# Mutating an antibody Fv against a Bacteroidota copper-binding protein

The target is a copper-binding protein from Bacteroidota, or possibly one domain of it: MSIAQMQFNPDTVTIQHGDTVVFTNKDLVDHDATALPDSAWTSGPLHPGDSWKLVPGTSTEYFCSIHVVMRGDIVVE

The starting Fv, with heavy (HC) and light (LC) chains each numbered sequentially: VH: EVQLQQSGAELVKPGASVKLSCTASGFTIIDYLMHWVKQRPEQGLEWIGRIRLKTRIIRYDPKFQGKATITADTSSNSAYLQVSSLTSEDTAVYYCARNELNSLKFDYWGQGTSVTVSS VL: DIQMTQTTSSLSASLGDRVTISCRASQDIKNALNWYQQKPDGTVKLLIYYADNLESGVPSRFSGSGSGTDYSLTISNLEQEDVATYFCQQVLLEPYTFGGGTKLEIK

The predicted pose of the binder on its target:
């Protein structure tokens, strides 16, 4: 998945248990991906061009903690 | 034109249940989160919960867990709120509202449905 | 839960006045704050989203400001149609809580 145009693309992804989600920042500003509501996981700052990998254990809503309007969902089946 | 049309006023007895509807026109609810909000006289507005239709994930304020049940039907383009085990504290106006996932605004609200619980 | 406080429950002002309605959050909500107008007939309308963005079709005499925990709605040049109750709402974290409301009357 890619972070571009101030949003997560796709903003909703469905995966199987054990699948890896890769976040790639394709914007010209810093972003992150941080679990809601408790920040159970976070990428930390992703500079332009950075990538980060996650193997989610459960379905999770997440956001960019820098740009809080940016939201996404990972659905684990 | 975007509209949320809610079902009509309800007069119900304590201990019963009521199911309220919110029908969308001008958009398809699959692309939105649909929210329910309660307003009692003198208590202000309380967020009950929401359903994200695309994922079918439902979230509630813990205060309403077990009291409220949110469902939706994409074929009728409608969201529903069931309120169970009614007491006088459930007497309120109930609103539905929408937001997009990447917009933090409830930009359209239904007209509200009055529920009166009387013995 | 994030608590939202509107300390002024009602206020009275004259036509043409400028009024400011305050809203305080129990923690930093990072500008994830909306303002709503509820008319006496119960109709609810979004005025301001993300602290300071004016919703389309809302008169420019409405404006929002603030950051962190302290936010304000300003209504300039009051008109009779502005008689309503005004609510703030945080939308950072569920449950999306509302302030207690501020009822505006024209004297």
């Amino acid at each position: 998945m890619s972070i571009a145009q101030m949003q997560f693309n796709p903003d909703t992804v469905t995966i199987q248990h054990g699948d890896t989600v890769v976040f790639t920042n394709k914007d010209l500003v810093d972003h992150d991906a941080t679990a809601l509501p408790d920040s159970a996981w976070t990428s930390g700052p992703l500079h332009p061009g950075d990538s980060w990998k996650l193997v989610p254990g459960t379905s999770t809503e997440y956001f960019c903690s820098i740009h809080v309007v940016m939201r996404g969902d990972i659905v684990v089946e | 034109e975007v509209q949320l049309q809610q079902s009509g006023a309800e007069l119900v007895k304590p201990g019963a249940s009521v199911k309220l509807s919110c029908t969308a026109s001008g958009f398809t609810i699959i692309d939105y989160l649909m929210h329910w909000v309660k307003q009692r006289p003198e208590q202000g507005l309380e967020w009950i919960g929401r359903i994200r239709l695309k994922t079918r994930i439902i979230r509630y304020d813990p205060k309403f867990q077990g009291k409220a049940t949110i469902t939706a039907d994409t074929s009728s383009n409608s969201a529903y709120l069931q309120v169970s085990s009614l007491t006088s504290e459930d007497t309120a106006v109930y609103y539905c509202a929408r937001n997009e996932l990447n917009s933090l605004k409830f930009d359209y609200w239904g007209q509200g449905t009055s529920v009166t619980v009387s013995s | 839960d994030i608590q939202m406080t509107q300390t002024t429950s009602s206020l009275s002002a004259s036509l043409g006045d400028r009024v400011t309605i305050s809203c305080r959050a129990s923690q930093d909500i990072k500008n994830a704050l909306n303002w709503y107008q509820q008319k006496p007939d119960g109709t609810v309308k979004l005025l301001i989203y993300y602290a300071d963005n004016l919703e389309s079709g809302v008169p420019s005499r409405f404006s929002g400001s603030g950051s962190g925990t302290d936010y304000s709605l300003t209504i300039s040049n009051l008109e009779q149609e502005d008689v309503a109750t005004y609510f703030c709402q945080q939308v950072l974290l569920e449950p999306y809580t509302f302030g207690g409301g501020t009822k505006l009357e024209i004297k």

All structures and binding outcomes here come from a model, and none has been measured.

## HC Leu101Tyr and LC Ala32Val

Q: What comes of pairing HC Leu101Tyr with LC Ala32Val?

A: The design underperforms in silico, leaving the starting Fv as the incumbent. In CDR-H3, HC Leu101 rests against target Asp11 and Arg71. Tyrosine adds a hydrogen bond to that aspartate's backbone but gives up the arginine. LC residue 32 only grazes target Val68 either way, and neither mutation can be blamed alone.

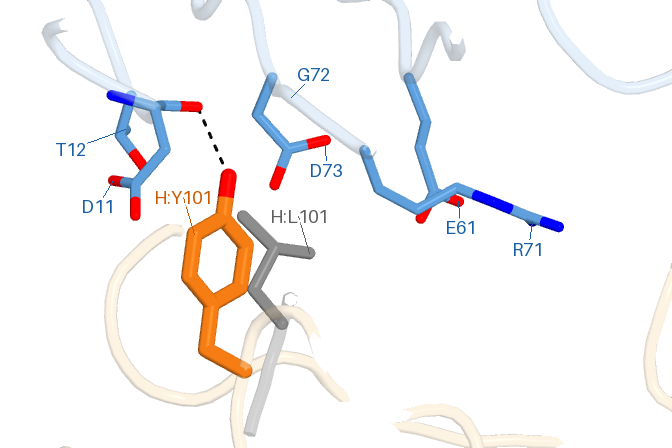
HC Leu101Tyr, with the old side chain gray, the new one orange, and target Asp11, Thr12 and Arg71 among the blue residues. Throughout, dashed lines are the polar contacts of just the one model drawn; the text counts only contacts that most of the models share.

## HC Arg52Tyr and HC Ser103Leu

Q: How do HC Arg52Tyr and HC Ser103Leu fare?

A: They bring a large predicted loss. HC Arg52, in CDR-H2, forms salt bridges with target Asp11 and Asp73 and a hydrogen bond to target Thr12, while HC Ser103 merely brushes target Val69. The model cannot place the mutant reliably. Removing a positive charge beside two aspartates is the likelier cause, though it is not tested separately.

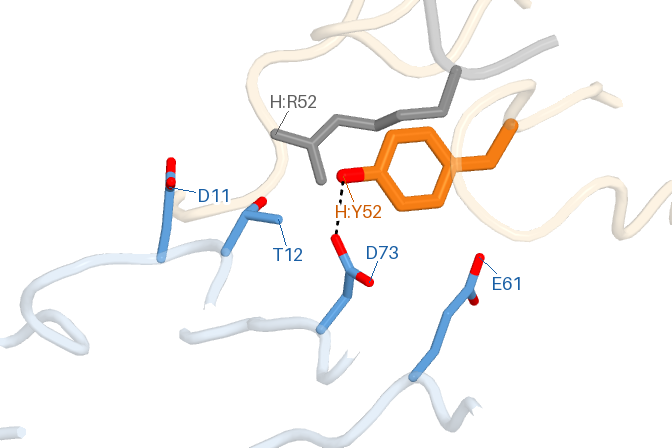
HC Arg52Tyr with target Asp11, Thr12, Glu61 and Asp73.

## HC Lys54Arg and HC Leu101Phe

Q: What happens with HC Lys54Arg plus HC Leu101Phe?

A: This pair is predicted to be deleterious. In CDR-H2, HC Lys54 lies against target Thr12, which arginine hardly reaches. HC Phe101 keeps leucine's partners and adds target Gly72 and Asp73. Nearby, HC Asn102 loses its hydrogen bond to the backbone of target Arg71, and HC Leu104 leaves target Val69.

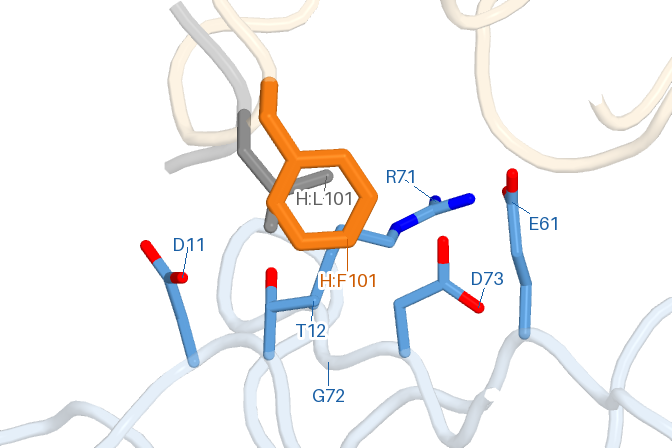
HC Leu101Phe with target Asp11, Arg71, Gly72 and Asp73.

## HC Leu101Phe

Q: What does HC Leu101Phe do alone?

A: It is predicted to be neutral and is not kept. The ring again extends to target Gly72 and Asp73, and HC Asn102 again loses its bond to the target backbone, so the effects may cancel. By comparison, HC Lys54Arg appears to be the liability in the previous design.

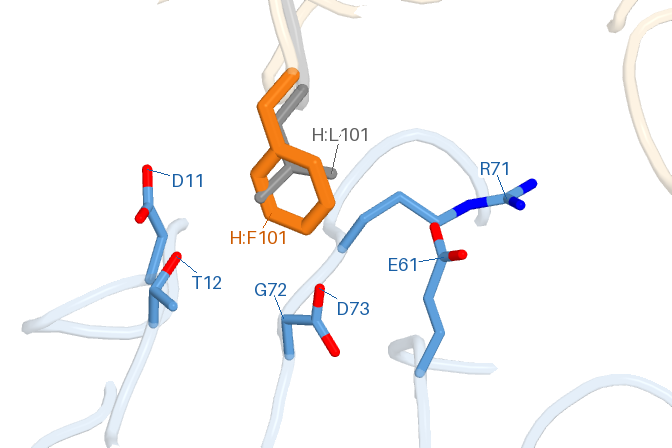
HC Leu101Phe beside target Asp11, Thr12, Arg71 and Asp73.

## HC Arg52Ile and HC Ile57Leu

Q: Where do HC Arg52Ile and HC Ile57Leu lead?

A: By the model, this design is far less likely to bind, and no trustworthy complex emerges. Isoleucine cannot reproduce arginine's salt bridges or hydrogen bond, whereas the mutation at HC Ile57 is conservative and affects only a faint contact with target Val75. Both designs lacking HC Arg52 fare badly, suggesting that the target's aspartates need this partner.

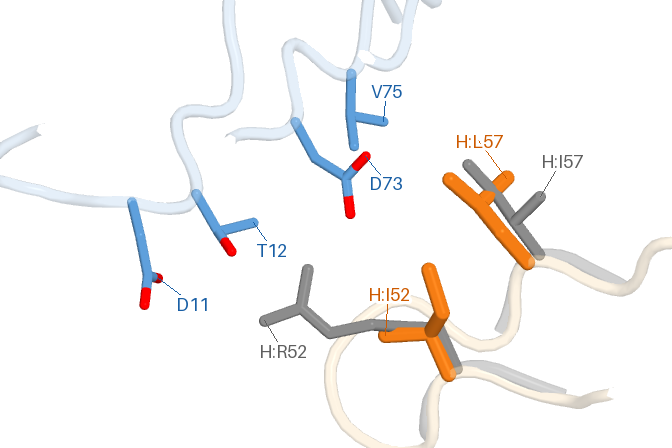
HC Arg52Ile and HC Ile57Leu, overlaid on the incumbent's pose, with target Asp11, Thr12, Asp73 and Val75.

## HC Asn102Tyr

Q: How does the model respond to HC Asn102Tyr?

A: It predicts a large loss. In CDR-H3, the small amide of HC Asn102 hydrogen-bonds to target Asp11 and the backbone of target Arg71. With tyrosine, the binding arrangement becomes uncertain. The ring is probably too bulky to fit there and make the same bonds.

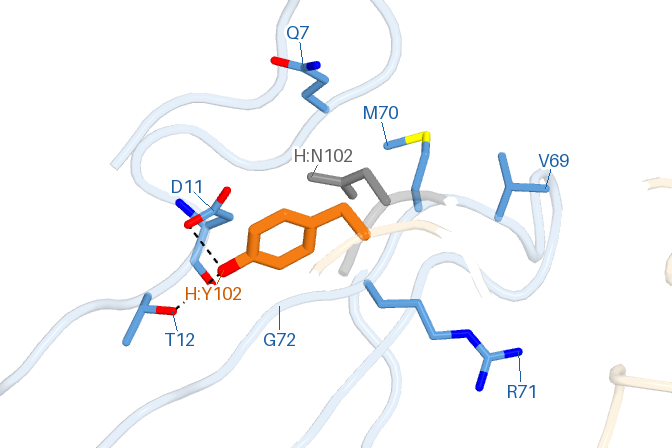
HC Asn102Tyr with target Gln7, Asp11, Met70 and Arg71.

## HC Leu101Lys and LC Asn53Lys

Q: What is the effect of HC Leu101Lys with LC Asn53Lys?

A: The predicted effect is neutral, so the incumbent stays. HC Lys101 retains leucine's contacts, reaches target Gly72 and forms a salt bridge with target Asp73, while LC Lys30 gains a bond to the backbone of target Ser65. Perhaps offsetting this, HC Arg52 loses its bridge to target Asp11 and LC Leu93 leaves target Pro37. LC residue 53, in CDR-L2, makes no lasting contact in either form.

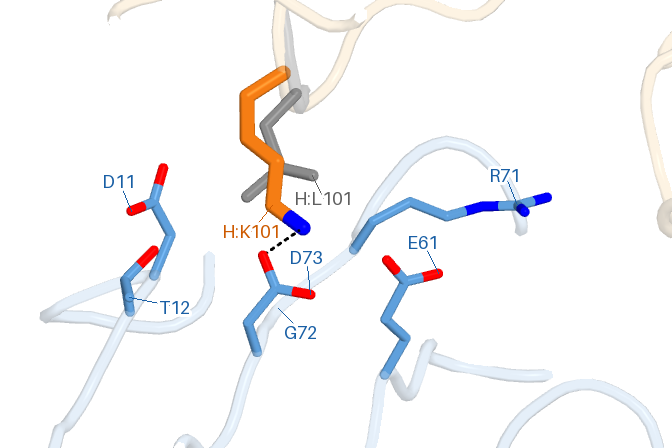
HC Leu101Lys with target Asp11, Arg71, Gly72 and Asp73.

## HC Leu33Tyr and LC Asn31Lys

Q: What follows from HC Leu33Tyr and LC Asn31Lys?

A: The design outperforms in silico and becomes the incumbent, carrying both mutations forward. In CDR-H1, HC Leu33 has no stable partner, but the longer tyrosine lies against target Glu61 and hydrogen-bonds to it. HC Thr55 and HC Ile57 also engage that glutamate, and HC Arg59 meets target Pro37.

In exchange, HC Arg52 loses its bridge to target Asp11, HC Thr55 leaves target Val75, and HC Asn102 loses its bond to target Arg71. LC residue 31 stays out of steady contact, so tyrosine is the more plausible contributor, though this is unproven.

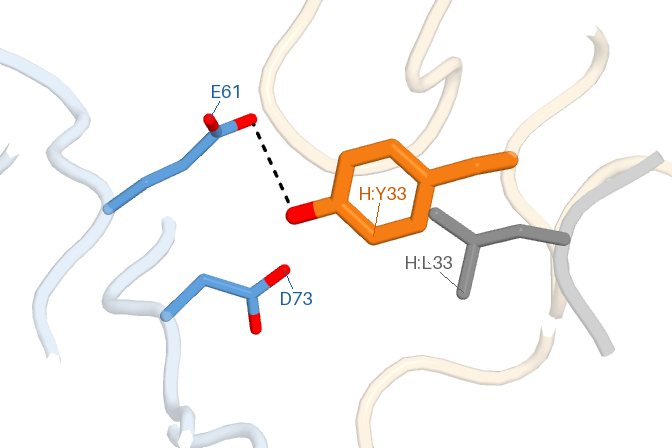
HC Leu33Tyr with target Glu61 and Asp73.

## HC Asn99Phe

Q: How does HC Asn99Phe compare with the incumbent?

A: It comes out level in silico and is set aside. Neither side chain at this CDR-H3 position holds a target contact. Elsewhere, HC Tyr33 gains a hydrogen bond to target Asp73, HC Thr55 trades its bond to target Glu61 for contact with target Ser59, and HC Leu101 leaves target Asp11. These indirect shifts seem to balance.

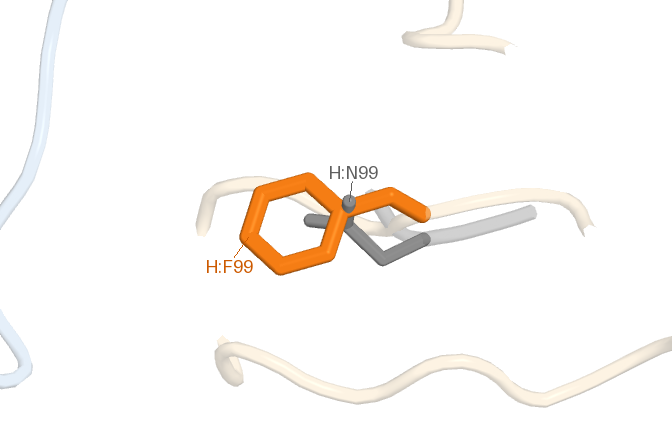
HC Asn99Phe, with no target residue near enough to draw.

## HC Lys54Leu and HC Leu101Lys

Q: What do HC Lys54Leu and HC Leu101Lys do together?

A: They make binding less likely, by the model. HC Leu54 settles against target Val75, which lysine only skims. HC Lys101 forms a salt bridge with target Asp11 and a hydrogen bond to target Thr12, but abandons target Arg71, Gly72 and Asp73, all covered by leucine in this incumbent. HC Arg52 also loses its bond to target Thr12. These losses may outweigh the new contacts.

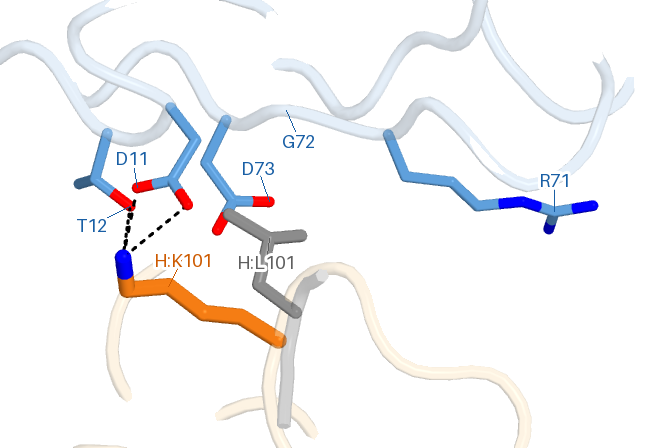
HC Leu101Lys with target Asp11, Thr12, Arg71, Gly72 and Asp73.

## HC Arg59Glu and LC Ala32Tyr

Q: What about HC Arg59Glu with LC Ala32Tyr?

A: The combination is predicted to be strongly deleterious. HC residue 59 still touches target Pro37, and LC Tyr32, in CDR-L1, turns a glancing contact with target Val68 into packing and a backbone hydrogen bond. However, HC Arg50 now sits near the like-charged target Arg71, while HC Arg52, Leu101 and Leu104 lose contacts with target Thr12, Gly72 and Arg71, respectively. Either the charge reversal or the added bulk could be unsettling the interface.

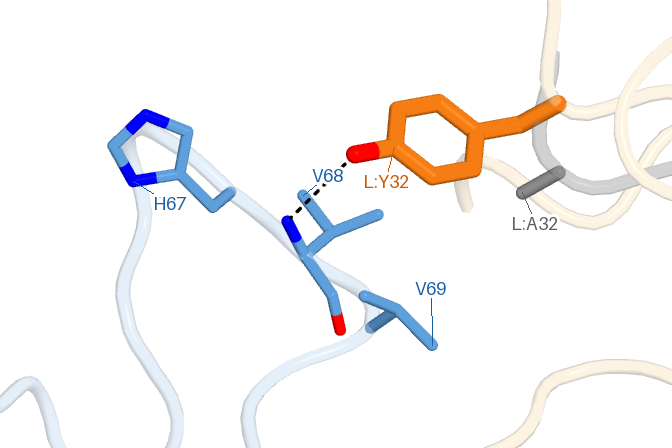
LC Ala32Tyr with target His67, Val68 and Val69.

## HC Leu101Phe in the HC Tyr33 background

Q: How does HC Leu101Phe behave in this incumbent?

A: Here it gives a predicted loss. Leucine already reaches target Asp11, Arg71, Gly72 and Asp73, so the ring adds no partner. Meanwhile, HC Thr55 loses target Glu61 and Asp73, and HC Ile57 leaves that same glutamate. The extra bulk may shift how CDR-H2 sits.

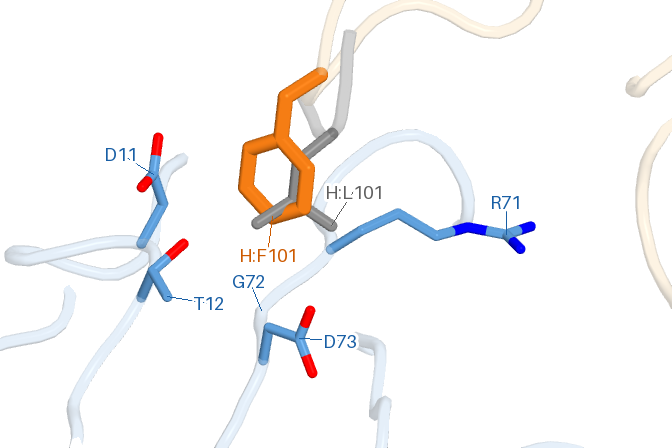
HC Leu101Phe among target Asp11, Arg71, Gly72 and Asp73.

## HC Leu101Pro

Q: What results from HC Leu101Pro?

A: The model sees little change, and the incumbent stands. Of leucine's partners, the compact proline keeps only target Asp11. HC Tyr33 gains a hydrogen bond to target Asp73 and HC Lys54 closes on target Val75, which may compensate. Broad packing at HC position 101 thus seems dispensable.

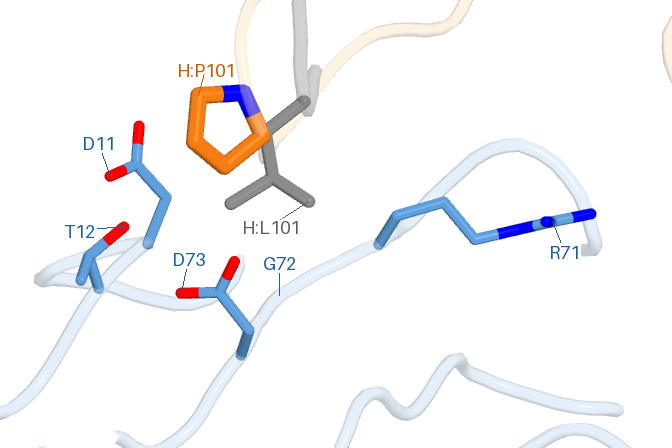
HC Leu101Pro with target Asp11, Arg71, Gly72 and Asp73.

## HC Ile57Asn and LC Lys30Leu

Q: How does a design with HC Ile57Asn and LC Lys30Leu perform?

A: It underperforms the incumbent in silico. HC Ile57 leans on target Glu61, whereas the polar asparagine finds no regular partner. HC Thr55 also shifts from target Glu61 and Asp73 to target Val75. LC residue 30 touches target Val68 either way, so a looser hold on the glutamate is a reasonable, though unconfirmed, explanation.

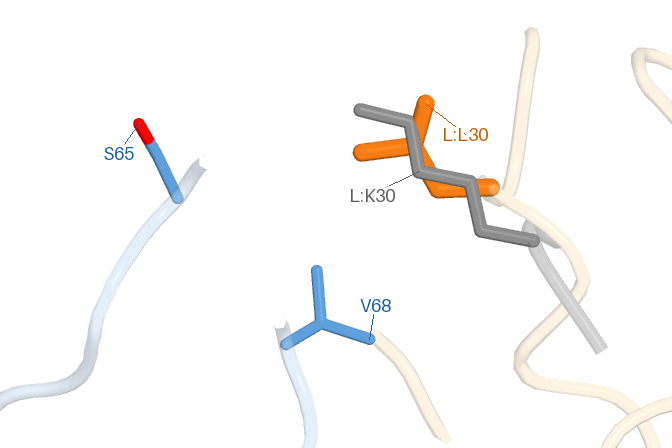
LC Lys30Leu with target Ser65 and Val68.

## HC Lys54Leu and HC Asn99Phe

Q: What happens when HC Lys54Leu accompanies HC Asn99Phe?

A: The pair is predicted to be beneficial, and both mutations enter the incumbent. HC Leu54, like lysine, only grazes target Thr12 and Val75, and HC Phe99 has no firm target contact. As with HC Asn99Phe alone, HC Tyr33 bonds to target Asp73 and HC Thr55 swaps target Glu61 for Ser59. Since that single mutation is neutral, leucine appears to help in its company, but the contacts do not show why.

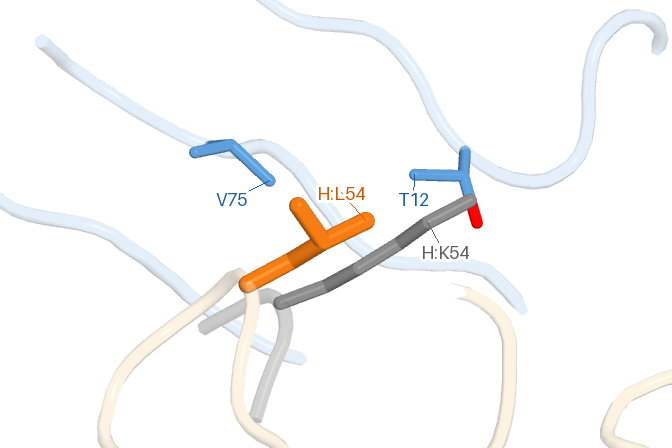
HC Lys54Leu with target Thr12 and Val75.

## HC Arg50Asn and HC Asn102Ile

Q: What do HC Arg50Asn and HC Asn102Ile bring?

A: The predicted loss is large, with no dependable complex to inspect. In the incumbent, HC Arg50 of CDR-H2 forms a salt bridge with target Glu61, and HC Asn102 hydrogen-bonds to target Gln7 and the backbone of target Arg71. Asparagine lacks arginine's charge, and isoleucine's side chain cannot hydrogen-bond, so either mutation could be responsible.

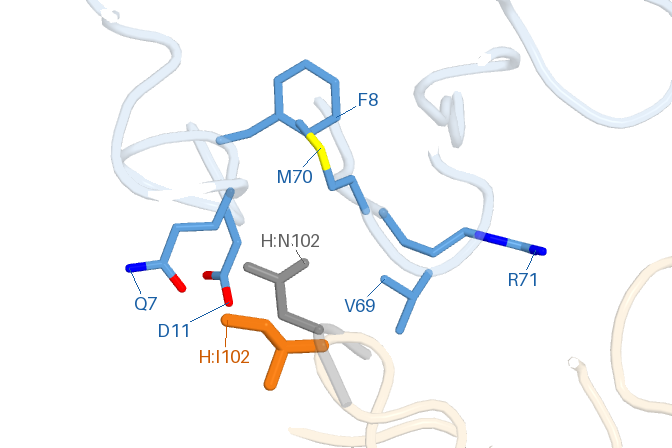
HC Asn102Ile with target Gln7, Asp11 and Arg71.

## HC Leu101Lys

Q: What does HC Leu101Lys do with HC Leu54 and Phe99 in place?

A: It yields a predicted gain and is kept. Leucine here touches only target Arg71 and Gly72. Lysine preserves both, reaches target Asp73, and adds a salt bridge to target Asp11 and a hydrogen bond to target Thr12. HC Thr55 also regains its bond to target Glu61.

A greasy stem with a positive tip seems to suit this acidic patch, but only in the proper setting. The earlier, underperforming design with HC Leu54 and Lys101 differs only in lacking HC Phe99, which may therefore help position the loop.

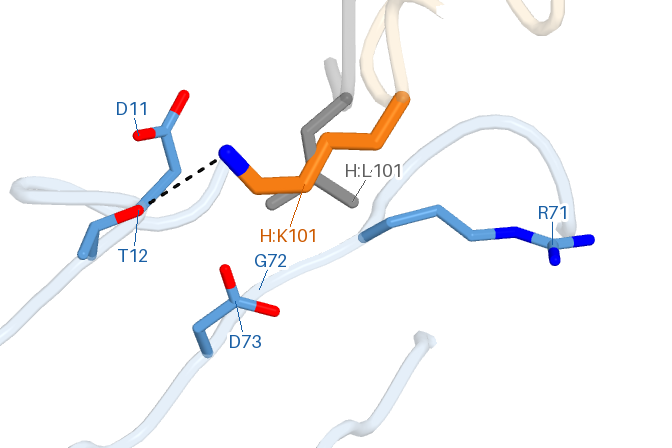
HC Leu101Lys among target Asp11, Thr12, Arg71, Gly72 and Asp73.

## HC Leu33Tyr, Lys54Leu, Asn99Phe and Leu101Lys with LC Asn31Lys

The best design overall carries these mutations. It far outperforms the starting Fv in silico, and its interface is modelled with confidence.

Its sequence: VH: EVQLQQSGAELVKPGASVKLSCTASGFTIIDYYMHWVKQRPEQGLEWIGRIRLLTRIIRYDPKFQGKATITADTSSNSAYLQVSSLTSEDTAVYYCARFEKNSLKFDYWGQGTSVTVSS VL: DIQMTQTTSSLSASLGDRVTISCRASQDIKKALNWYQQKPDGTVKLLIYYADNLESGVPSRFSGSGSGTDYSLTISNLEQEDVATYFCQQVLLEPYTFGGGTKLEIK

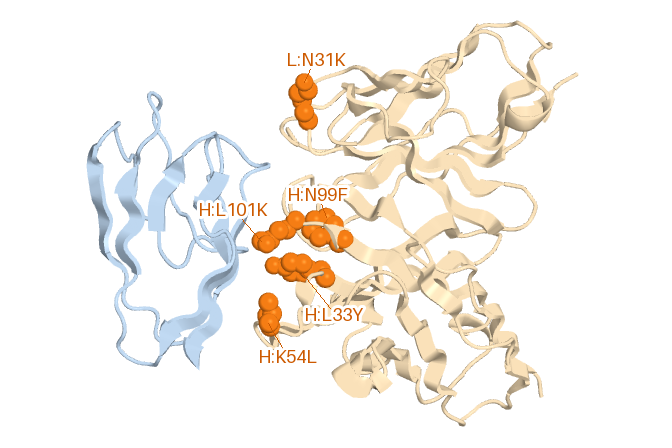
The final complex, with the target pale blue, the binder pale orange and the mutated side chains as orange spheres.

## What this target wants from a binder

The predictions favor positive charges and hydrogen-bond donors facing target Asp11, Glu61 and Asp73. HC Arg50 and Arg52 supply salt bridges, HC Asn102 a small polar side chain, and HC Tyr33 a ring with a hydroxyl, supported by HC Thr55 and Ile57. Beside this acidic patch, target Val68 and Val69 receive nonpolar packing from HC Leu104 and LC Lys30, Tyr50 and Leu92, although most of those positions go untested.

At HC position 101, the model favors lysine when HC Leu54 and Phe99 are both present. Designs carrying it in other settings are neutral or worse, so a mutation can deserve another try once its neighbors change.

The predictions argue against replacing HC Asn102 with tyrosine or placing aromatic rings at HC position 101, where they never improve a design. Less certainly, because the mutations come in pairs, they also discourage removing the arginines at HC positions 50, 52 and 59, putting arginine at HC position 54, or making HC Ile57 polar.